# Fitting a minibinder to the surface of a UPF0225 protein

The surface we are looking at is a stretch of beta strands bordered by loops, where hydrophobic side chains lie among charged ones and exposed backbone groups. It belongs to our target, the bacterial UPF0225 protein ARTSIC4J27_4528, and a helical minibinder of 73 residues covers it.

Here is the target: MVEDTESRNCMCLSGEQYRMCCGRFHSGSAEAATAEQLMRSRYSAFVLLDESYLLRTWHPSEAPKHLDLDPGMEWRRLDIVSTGRGGPLDVQGTVEFKAYFRQGGDRGVLHEVSRFVREHGRWFYLDGKIMA

And here is the starting binder: RLSLFQRLKRMSAEELIAEVERILSSPDAASEEQREVIQRAIRILRESDDEEERKKAEDALYAFAMKPSRYLQ

The two are predicted to dock like this:
């Protein structure tokens, strides 16, 4: 059906093709205009094991030197629960999401609020807080 | 063979709580806000008989305990 990553539906489940959605940010042909766009693009980067993208979109004050991305983690669904600020004219934003995964037959959910800041015209991820 | 998540899923509630409390004993493990959320999840797992509430609490504890392994520095 879909032959390659560029033509497939975007992993973030926006309803757009990857090429026209997160792929634009991964290739660098566009910059995320909102915190939600950045969050979705980072989710897709986790699915694709794109360490470079994750690190370059991490705010330098919080960025780890290395990531240990688990290729055995099957990301199944992303739900955006809410957002706070993070629009095209804001410099701070939050995105609350649920990301559902499976590993070895076990199912899990990551329910977090991620914080984002805009500096020099670019959105960066700061950190996430687990929700109960 | 088993990932961290798989190992956490196989723990009893008491074992999971103990693991999370060991992580929280480090002052750098979590912000005050995060500590409050995690402590509430621990109380739910100890005291609640509501299966949905307990499931959400477990998920929060799994996610918290996995967080260090997702980012190596």
């Amino acid at each position: 059906m879909v032959e390659d990553t560029e033509s497939r539906n975007c992993m973030c489940l926006s309803g757009e093709q990857y090429r026209m959605c997160c792929g634009r940010f991964h290739s660098g042909s566009a910059e995320a205009a909102t915190a939600e766009q950045l969050m979705r693009s980072r989710y897709s980067a986790f699915v694709l094991l794109d360490e470079s993208y994750l690190l370059r979109t991490w705010h330098p004050s919080e960025a780890p030197k290395h990531l240990d991305l688990d290729p055995g983690m099957e990301w199944r669904r992303l739900d955006i629960v809410s957002t706070g600020r993070g629009g095209p004219l804001d410099v701070q934003g939050t995105v609350e999401f649920k990301a559902y995964f499976r590993q070895g037959g076990d199912r899990g959910v990551l329910h977090e609020v991620s914080r984002f800041v805009r500096e020099h015209g670019r959105w960066f991820y700061l950190d996430g807080k687990i929700m109960a | 063979r088993l990932s961290l998540f798989q190992r956490l899923k196989r723990m009893s509630a008491e074992e999971l709580i103990a693991e999370v409390e060991r992580i929280l004993s480090s002052p750098d493990a979590a912000s005050e806000e995060q500590r409050e959320v995690i402590q509430r999840a621990i109380r739910i797992l100890r005291e609640s008989d509501d299966e949905e509430e307990r499931k959400k609490a477990e998920d929060a504890l799994y996610a918290f305990a996995m967080k260090p392994s997702r980012y190596l520095q």

Every structure and binding effect we discuss is a model's prediction, not an experimental finding. Each variant is built on the best design so far, which I call the working design, and is judged against it.

## The strands around target Asp106 and Lys129

We begin in the binder's first helix, with Gln6 to Asn. Against the starting design, predicted binding gives a large advantage to the start, so we keep glutamine. Gln6 only grazes target Gln103, Gly104 and Asp106, and asparagine offers the same amide on a shorter arm. Yet the variant cannot be placed reliably on the target, and such light contacts do not explain why.

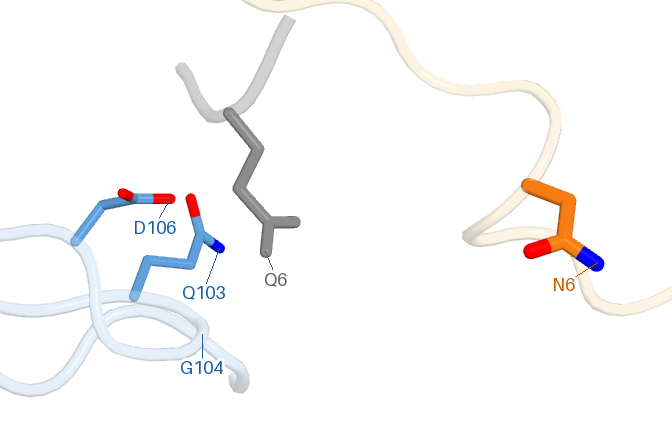
Binder Gln6 to Asn is laid onto the earlier pose, with the old side chain in gray, the new one in orange, and target Gln103, Gly104 and Asp106 in blue. Here and below, any dashes link polar atoms that lie close in one sampled model; the text follows the consensus of the predictions, so the two can differ.

Now take Glu33 to Asp, in the binder's third helix. The complex bearing this mutation is likely tighter, and the variant becomes our working design. Glu33 forms a salt bridge with target Lys129, whereas Asp33 simply rests against that lysine. Perhaps a compact side chain suits this spot more than an exposed ion pair does, since water competes for both charges.

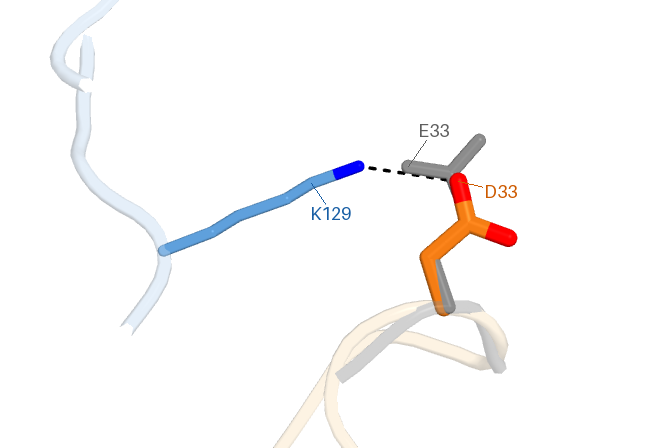
Binder Glu33 to Asp is shown beside target Lys129.

## The binder's fourth helix and tail

Next come Glu53 to Ala in the binder's fourth helix and Leu72 to His in its tail. Predicted affinity turns out much higher, and both are carried forward. Position 53 has no lasting target contact before or after. Leu72 skims target Asp68, while His72 has no steady partner at this stage.

The interface shifts elsewhere. Binder Gln6 settles against target Gln103, binder Pro68 meets target Leu67, and binder Arg70 hydrogen-bonds to the backbone of target Ser61. Meanwhile binder Asp33 eases off target Lys129, and binder Tyr71 leaves target Trp58 and Leu67. The benefit looks indirect, and we cannot assign it to either mutation.

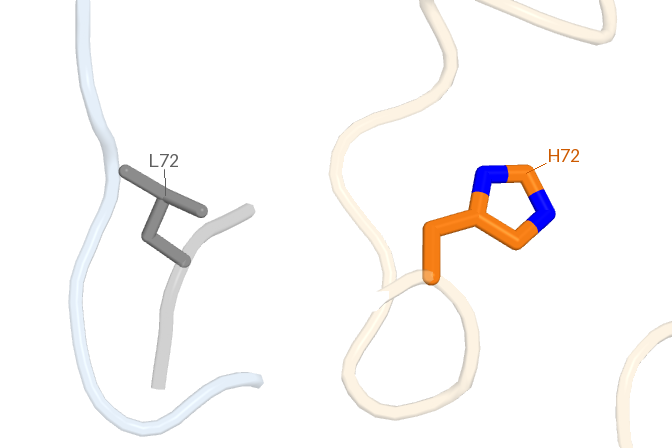
Binder Leu72 to His is overlaid on the new pose, with no target residue near enough to draw.

We now pair Asp50 to Ser, in a binder loop, with Phe64 to Trp, in the fourth helix. Applied to the working design, they strongly disfavor modelled binding, and we keep neither. Asp50 has no regular target partner, and Phe64 just brushes target Ile130. The variant finds no dependable binding position, so we have no new contacts to inspect.

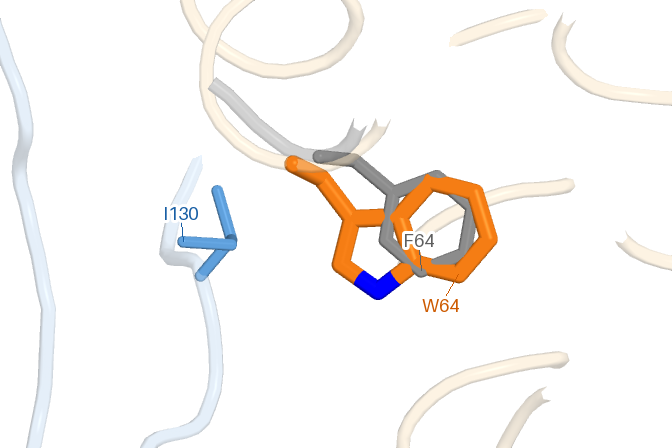
Binder Phe64 to Trp is laid onto the earlier pose beside target Ile130.

What about binder Phe64 to Trp alone? This mutation severely compromises predicted affinity, so phenylalanine stays. Again the placement is uncertain, which tells us that tryptophan is enough to cause the trouble. With so little contact between Phe64 and target Ile130, I suspect that the larger ring disturbs nearby packing, possibly within the binder itself.

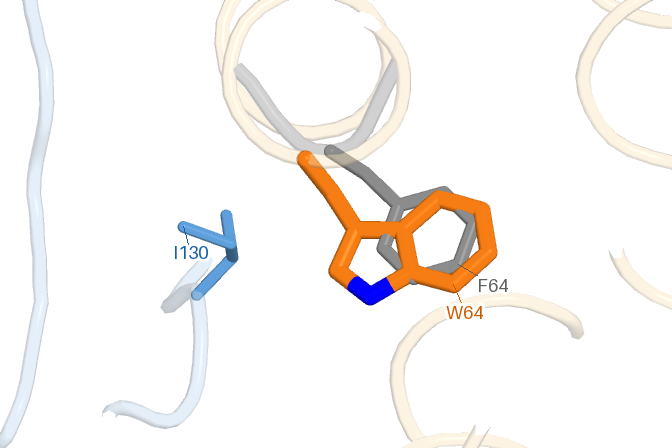
The lone binder mutation Phe64 to Trp is overlaid near target Ile130.

Now combine Phe64 to Trp with Arg70 to Met, at the end of the same helix. In computed binding, the working design wins by a wide margin and stays. Methionine cannot make a side-chain hydrogen bond to target Ser61 as arginine can, but no trustworthy complex emerges to show what it does instead. Since tryptophan alone does similar damage, we learn little about methionine.

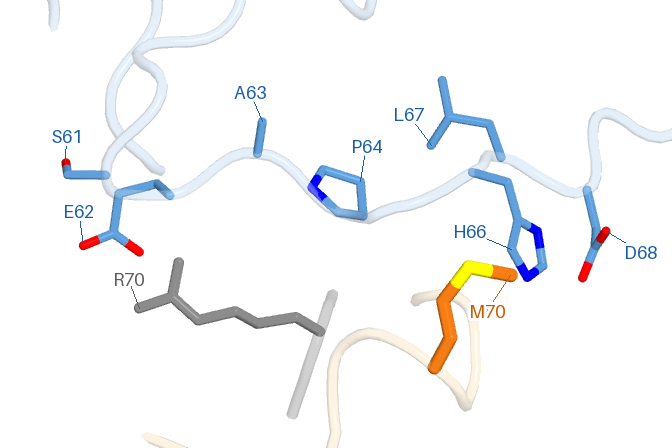
Binder Arg70 to Met is laid onto the earlier pose near target Ser61, Pro64, Leu67 and Asp68.

Further back along the binder's helix, we try Asp59 to Val. The resulting complex is likely far looser, and we set it aside. Asp59 lies against target Val109, so a hydrophobic replacement sounds reasonable, yet it yields no convincing arrangement of the two proteins. Valine branches close to the backbone and is a poor helix former, which may outweigh any hydrophobic gain.

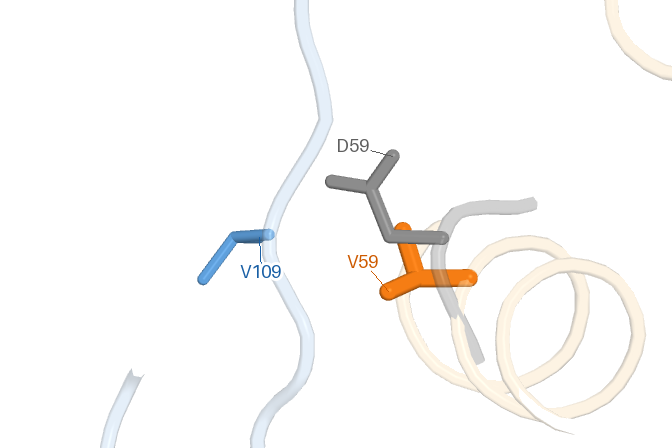
Binder Asp59 to Val is shown with target Val109.

The next variant joins Val37 to Ala, in the binder's third helix, with Arg70 to Gln. Its computed affinity comes out much lower, and both are dropped. Val37 leans on target Met131, and Arg70 bonds to the backbone of target Ser61. Shortening both could weaken two separate footholds, although the variant's position is too uncertain to check, and neither mutation is tested alone.

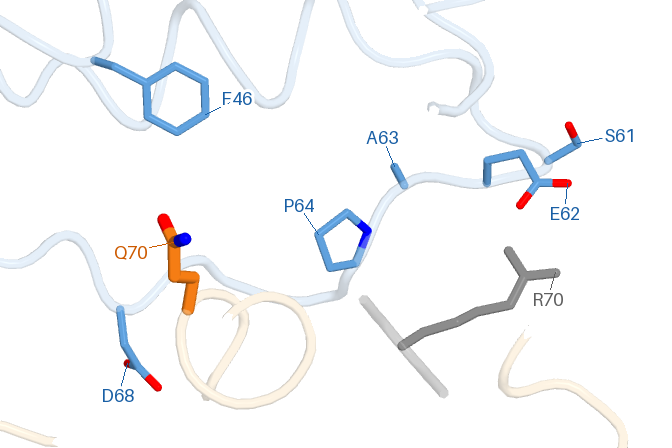
Binder Arg70 to Gln is overlaid near target Phe46, Ser61, Pro64 and Asp68.

## The target loop around Leu67

Here we make three binder mutations: Asp50 to Ser, Pro68 to Val and His72 to Leu. Together they are predicted to be about neutral for binding, so the working design stands. Positions 50 and 72 lack steady target contacts either way. Pro68, in the fourth helix, sits against target Trp58 and Leu67, and valine gives up those contacts. Binder Arg70 also loses its bond to target Ser61. In return, binder Val37 reaches target Ala132 and binder Lys67 forms a salt bridge with target Glu112, so gains and losses may cancel.

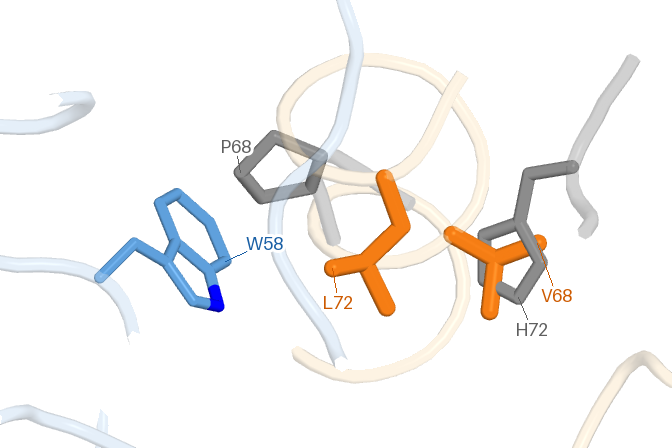
Binder Pro68 to Val and His72 to Leu are overlaid on the new pose with target Trp58.

Another trio follows: Ile23 to Val, in the binder's second helix, with Pro68 to Val and Arg70 to Met. These mutations boost predicted affinity, and all three enter the working design. Position 23 makes no stable target contact in either form, and Val68 again gives up proline's contacts. Position 70 trades its bond to target Ser61 for packing against target Phe46, Leu67 and Asp68, plus a backbone-to-backbone hydrogen bond with Asp68.

Elsewhere, binder Lys9 bonds to the backbone of target Arg107, and binder Ala63 and Met66 gain target Leu110 and Met73, respectively, while binder Gln6 slips from target Gln103. A flexible, nonpolar methionine suits the phenylalanine and leucine it meets. That is a plausible explanation, but the credit belongs to the trio.

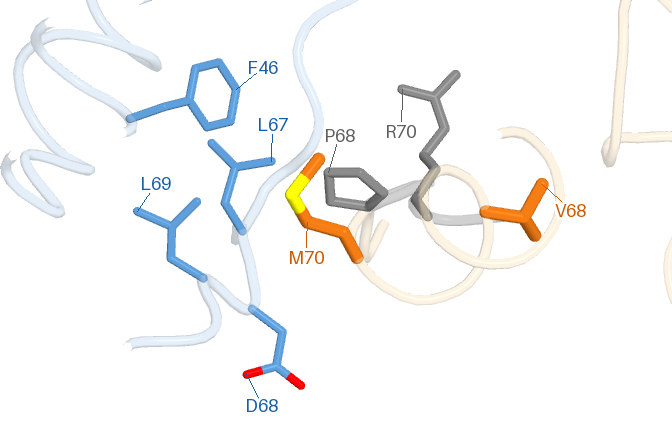
Binder Arg70 to Met and Pro68 to Val are overlaid on the new pose with target Phe46, Leu67, Asp68 and Leu69.

## Across the strands, from target Phe101 to Lys129

Consider Met66 to Ile, in the binder's fourth helix. Against the working design, predicted binding is roughly a tie, and we retain methionine. Both side chains nestle against target Met73 and Phe101, suggesting that this patch accepts either hydrophobic shape. Binder Met70 loses target Leu67 and binder Gln73 loses target Pro64, at no evident cost.

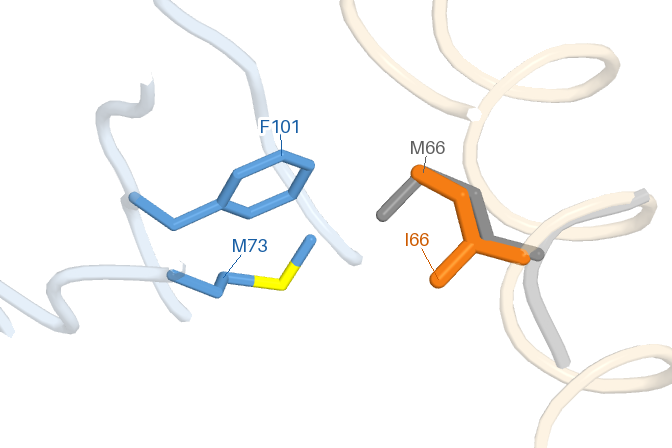
Binder Met66 to Ile is shown against target Met73 and Phe101.

We return to the binder's third helix for Asp33 to Ala. This complex is likely about as tight as before, so aspartate stays. Either residue makes only glancing contact with target Lys129, and binder Gln73 again lets go of target Pro64. The negative charge at position 33 appears dispensable, which fits our earlier loss of the salt bridge.

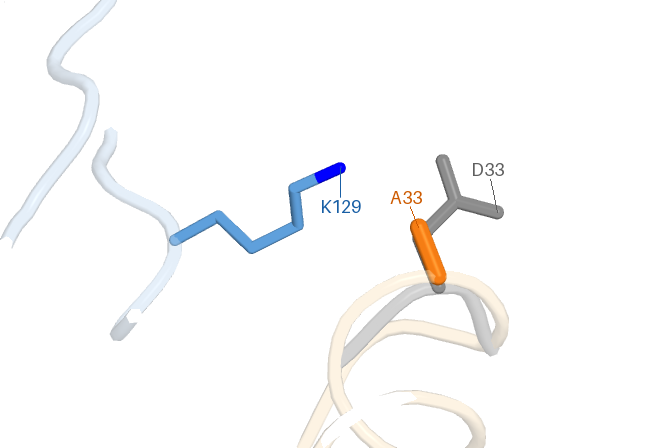
Binder Asp33 to Ala is shown beside target Lys129.

Now for Ala63 to Met, in the binder's fourth helix. Modelled affinity turns out lower, and we keep alanine. Ala63 fits against target Leu110 and Ile130. Methionine keeps Leu110, loses Ile130 and extends to target Met73, Trp75 and Phe101, while binder Asp33, Lys55 and Asp59 also gain contacts. But binder Ser3 loses its hydrogen bond to target Gln103, and binder Phe5 leaves target Asp106 and Arg107. The extra bulk may shift the binder, loosening one region as it fills another.

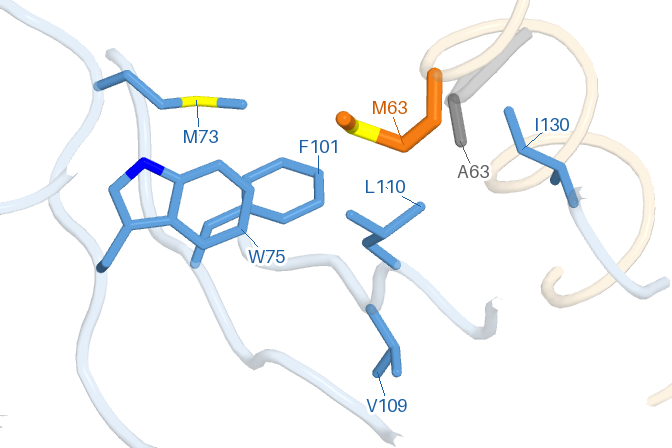
Binder Ala63 to Met is shown among target Met73, Trp75, Phe101, Val109, Leu110 and Ile130.

## The target backbone at Ile130 and Asp68

Let us combine Gln34 to Trp, in the binder's third helix, with Met70 to Arg. The pair is predicted to disfavor binding heavily, and we discard it. Gln34 lies along target Lys129 and Ile130 and hydrogen-bonds to the Ile130 backbone, an arrangement a bulky ring would struggle to copy. Arginine returns a charge to the position facing target Phe46 and Leu67. Either could hurt, and without a reliable structure we cannot see how.

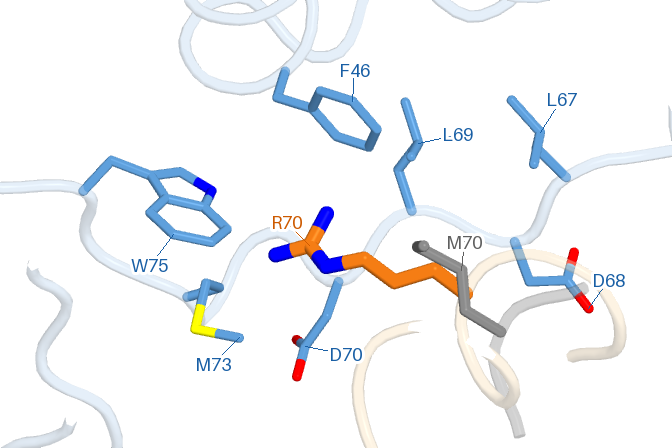
Binder Met70 to Arg is shown near target Phe46, Leu67, Asp68, Met73 and Trp75.

Next we take binder Gln6 to Glu, Met70 to Lys and His72 to Leu. These mutations compromise expected affinity, so none is kept. Glu6 brings a negative charge close to target Asp106. Lys70 gives up methionine's packing and backbone bond, and merely grazes target Asp68.

In the current working design, binder His72 makes backbone-to-backbone hydrogen bonds with target Lys65 and His66, and rests on target His66 and Asp68. Leucine moves instead to target Trp75 and Leu110, and binder Tyr71 and Gln73 change partners too. Repulsion, lost packing and a rerouted tail may all contribute.

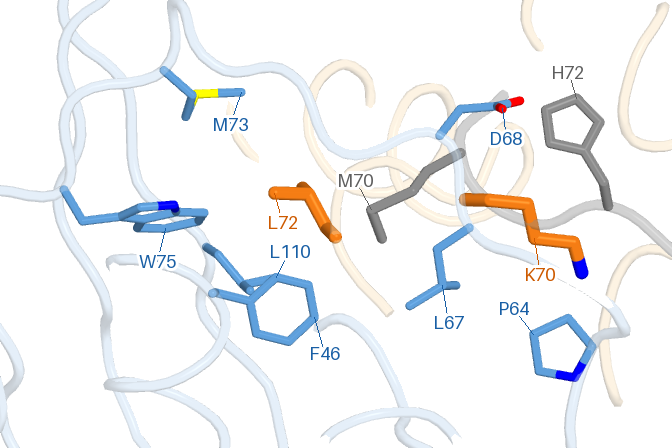
Binder Met70 to Lys and His72 to Leu are shown with target Phe46, Leu67, Asp68, Trp75 and Leu110.

Now take binder Gln34 to Phe, with Lys56 to Tyr in the fourth helix and Gln73 to Ser in the tail. Predicted binding gives a large advantage to the working design, which we retain. Phe34 still touches target Ile130, but loses the backbone hydrogen bond and the contact with target Lys129. Where Lys56 only brushes target Ala132, tyrosine packs against target Met131 and Ala132, and bonds to target His111 and the Met131 backbone.

Ser73 exchanges target Pro64 for a faint touch on target Lys65, while binder Val37 and Met70 lose target Met131 and Leu67, respectively. Both variants with an aromatic ring at position 34 fare badly, which hints that glutamine's hydrogen bond matters, though neither isolates it.

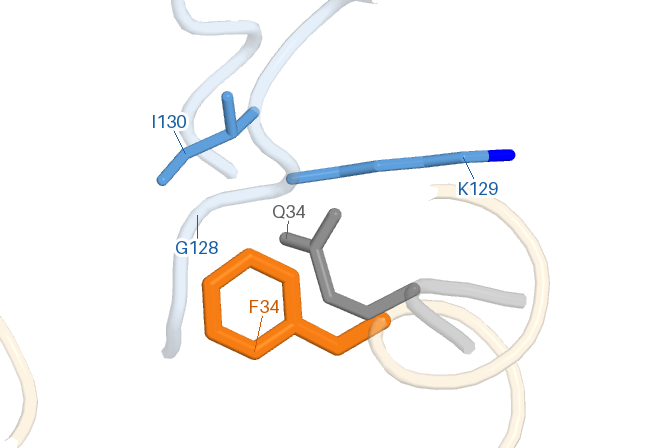
Binder Gln34 to Phe is shown beside target Gly128, Lys129 and Ile130.

## The interface as a whole

The best design overall carries Ile23 to Val, Glu33 to Asp, Glu53 to Ala, Pro68 to Val, Arg70 to Met and Leu72 to His. It is predicted to bind far better than the start, with a confidently modelled interface.

Here is its sequence: RLSLFQRLKRMSAEELIAEVERVLSSPDAASEDQREVIQRAIRILRESDDEEARKKAEDALYAFAMKVSMYHQ

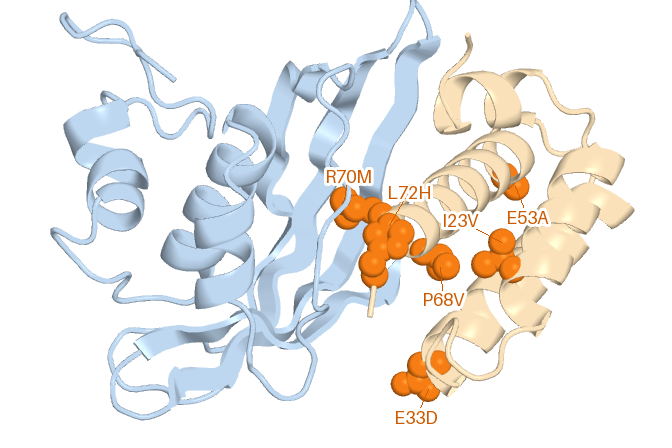
The whole final complex shows the target in pale blue and the binder in pale orange, with side chains that differ from the start as orange spheres.

So what does this target want? Along the binder's fourth helix, the predictions favor nonpolar side chains of a fitting size: a small alanine at 63 against target Leu110 and Ile130, methionine or isoleucine at 66 against target Met73 and Phe101, and probably methionine at 70 against target Phe46 and Leu67.

Around these, they favor hydrogen bonds to the target's backbone, from binder Gln34 and from the main chain of binder Met70 and His72. Binder Phe5 on target Phe101, and salt bridges from binder Arg10 and Lys67 to target Asp106 and Glu112, also support the modelled interface, though no variant tests them. At binder position 33, a short side chain serves with or without a charge.

In the binder, the predictions argue directly against asparagine at 6, valine at 59, methionine at 63 and tryptophan at 64. From combined mutations, they more tentatively discourage a negative charge at 6, an aromatic ring at 34, a smaller residue at 37 and a positive charge at 70. Above all, they favor a close overall fit, because extra contacts in one place can come at the expense of those elsewhere.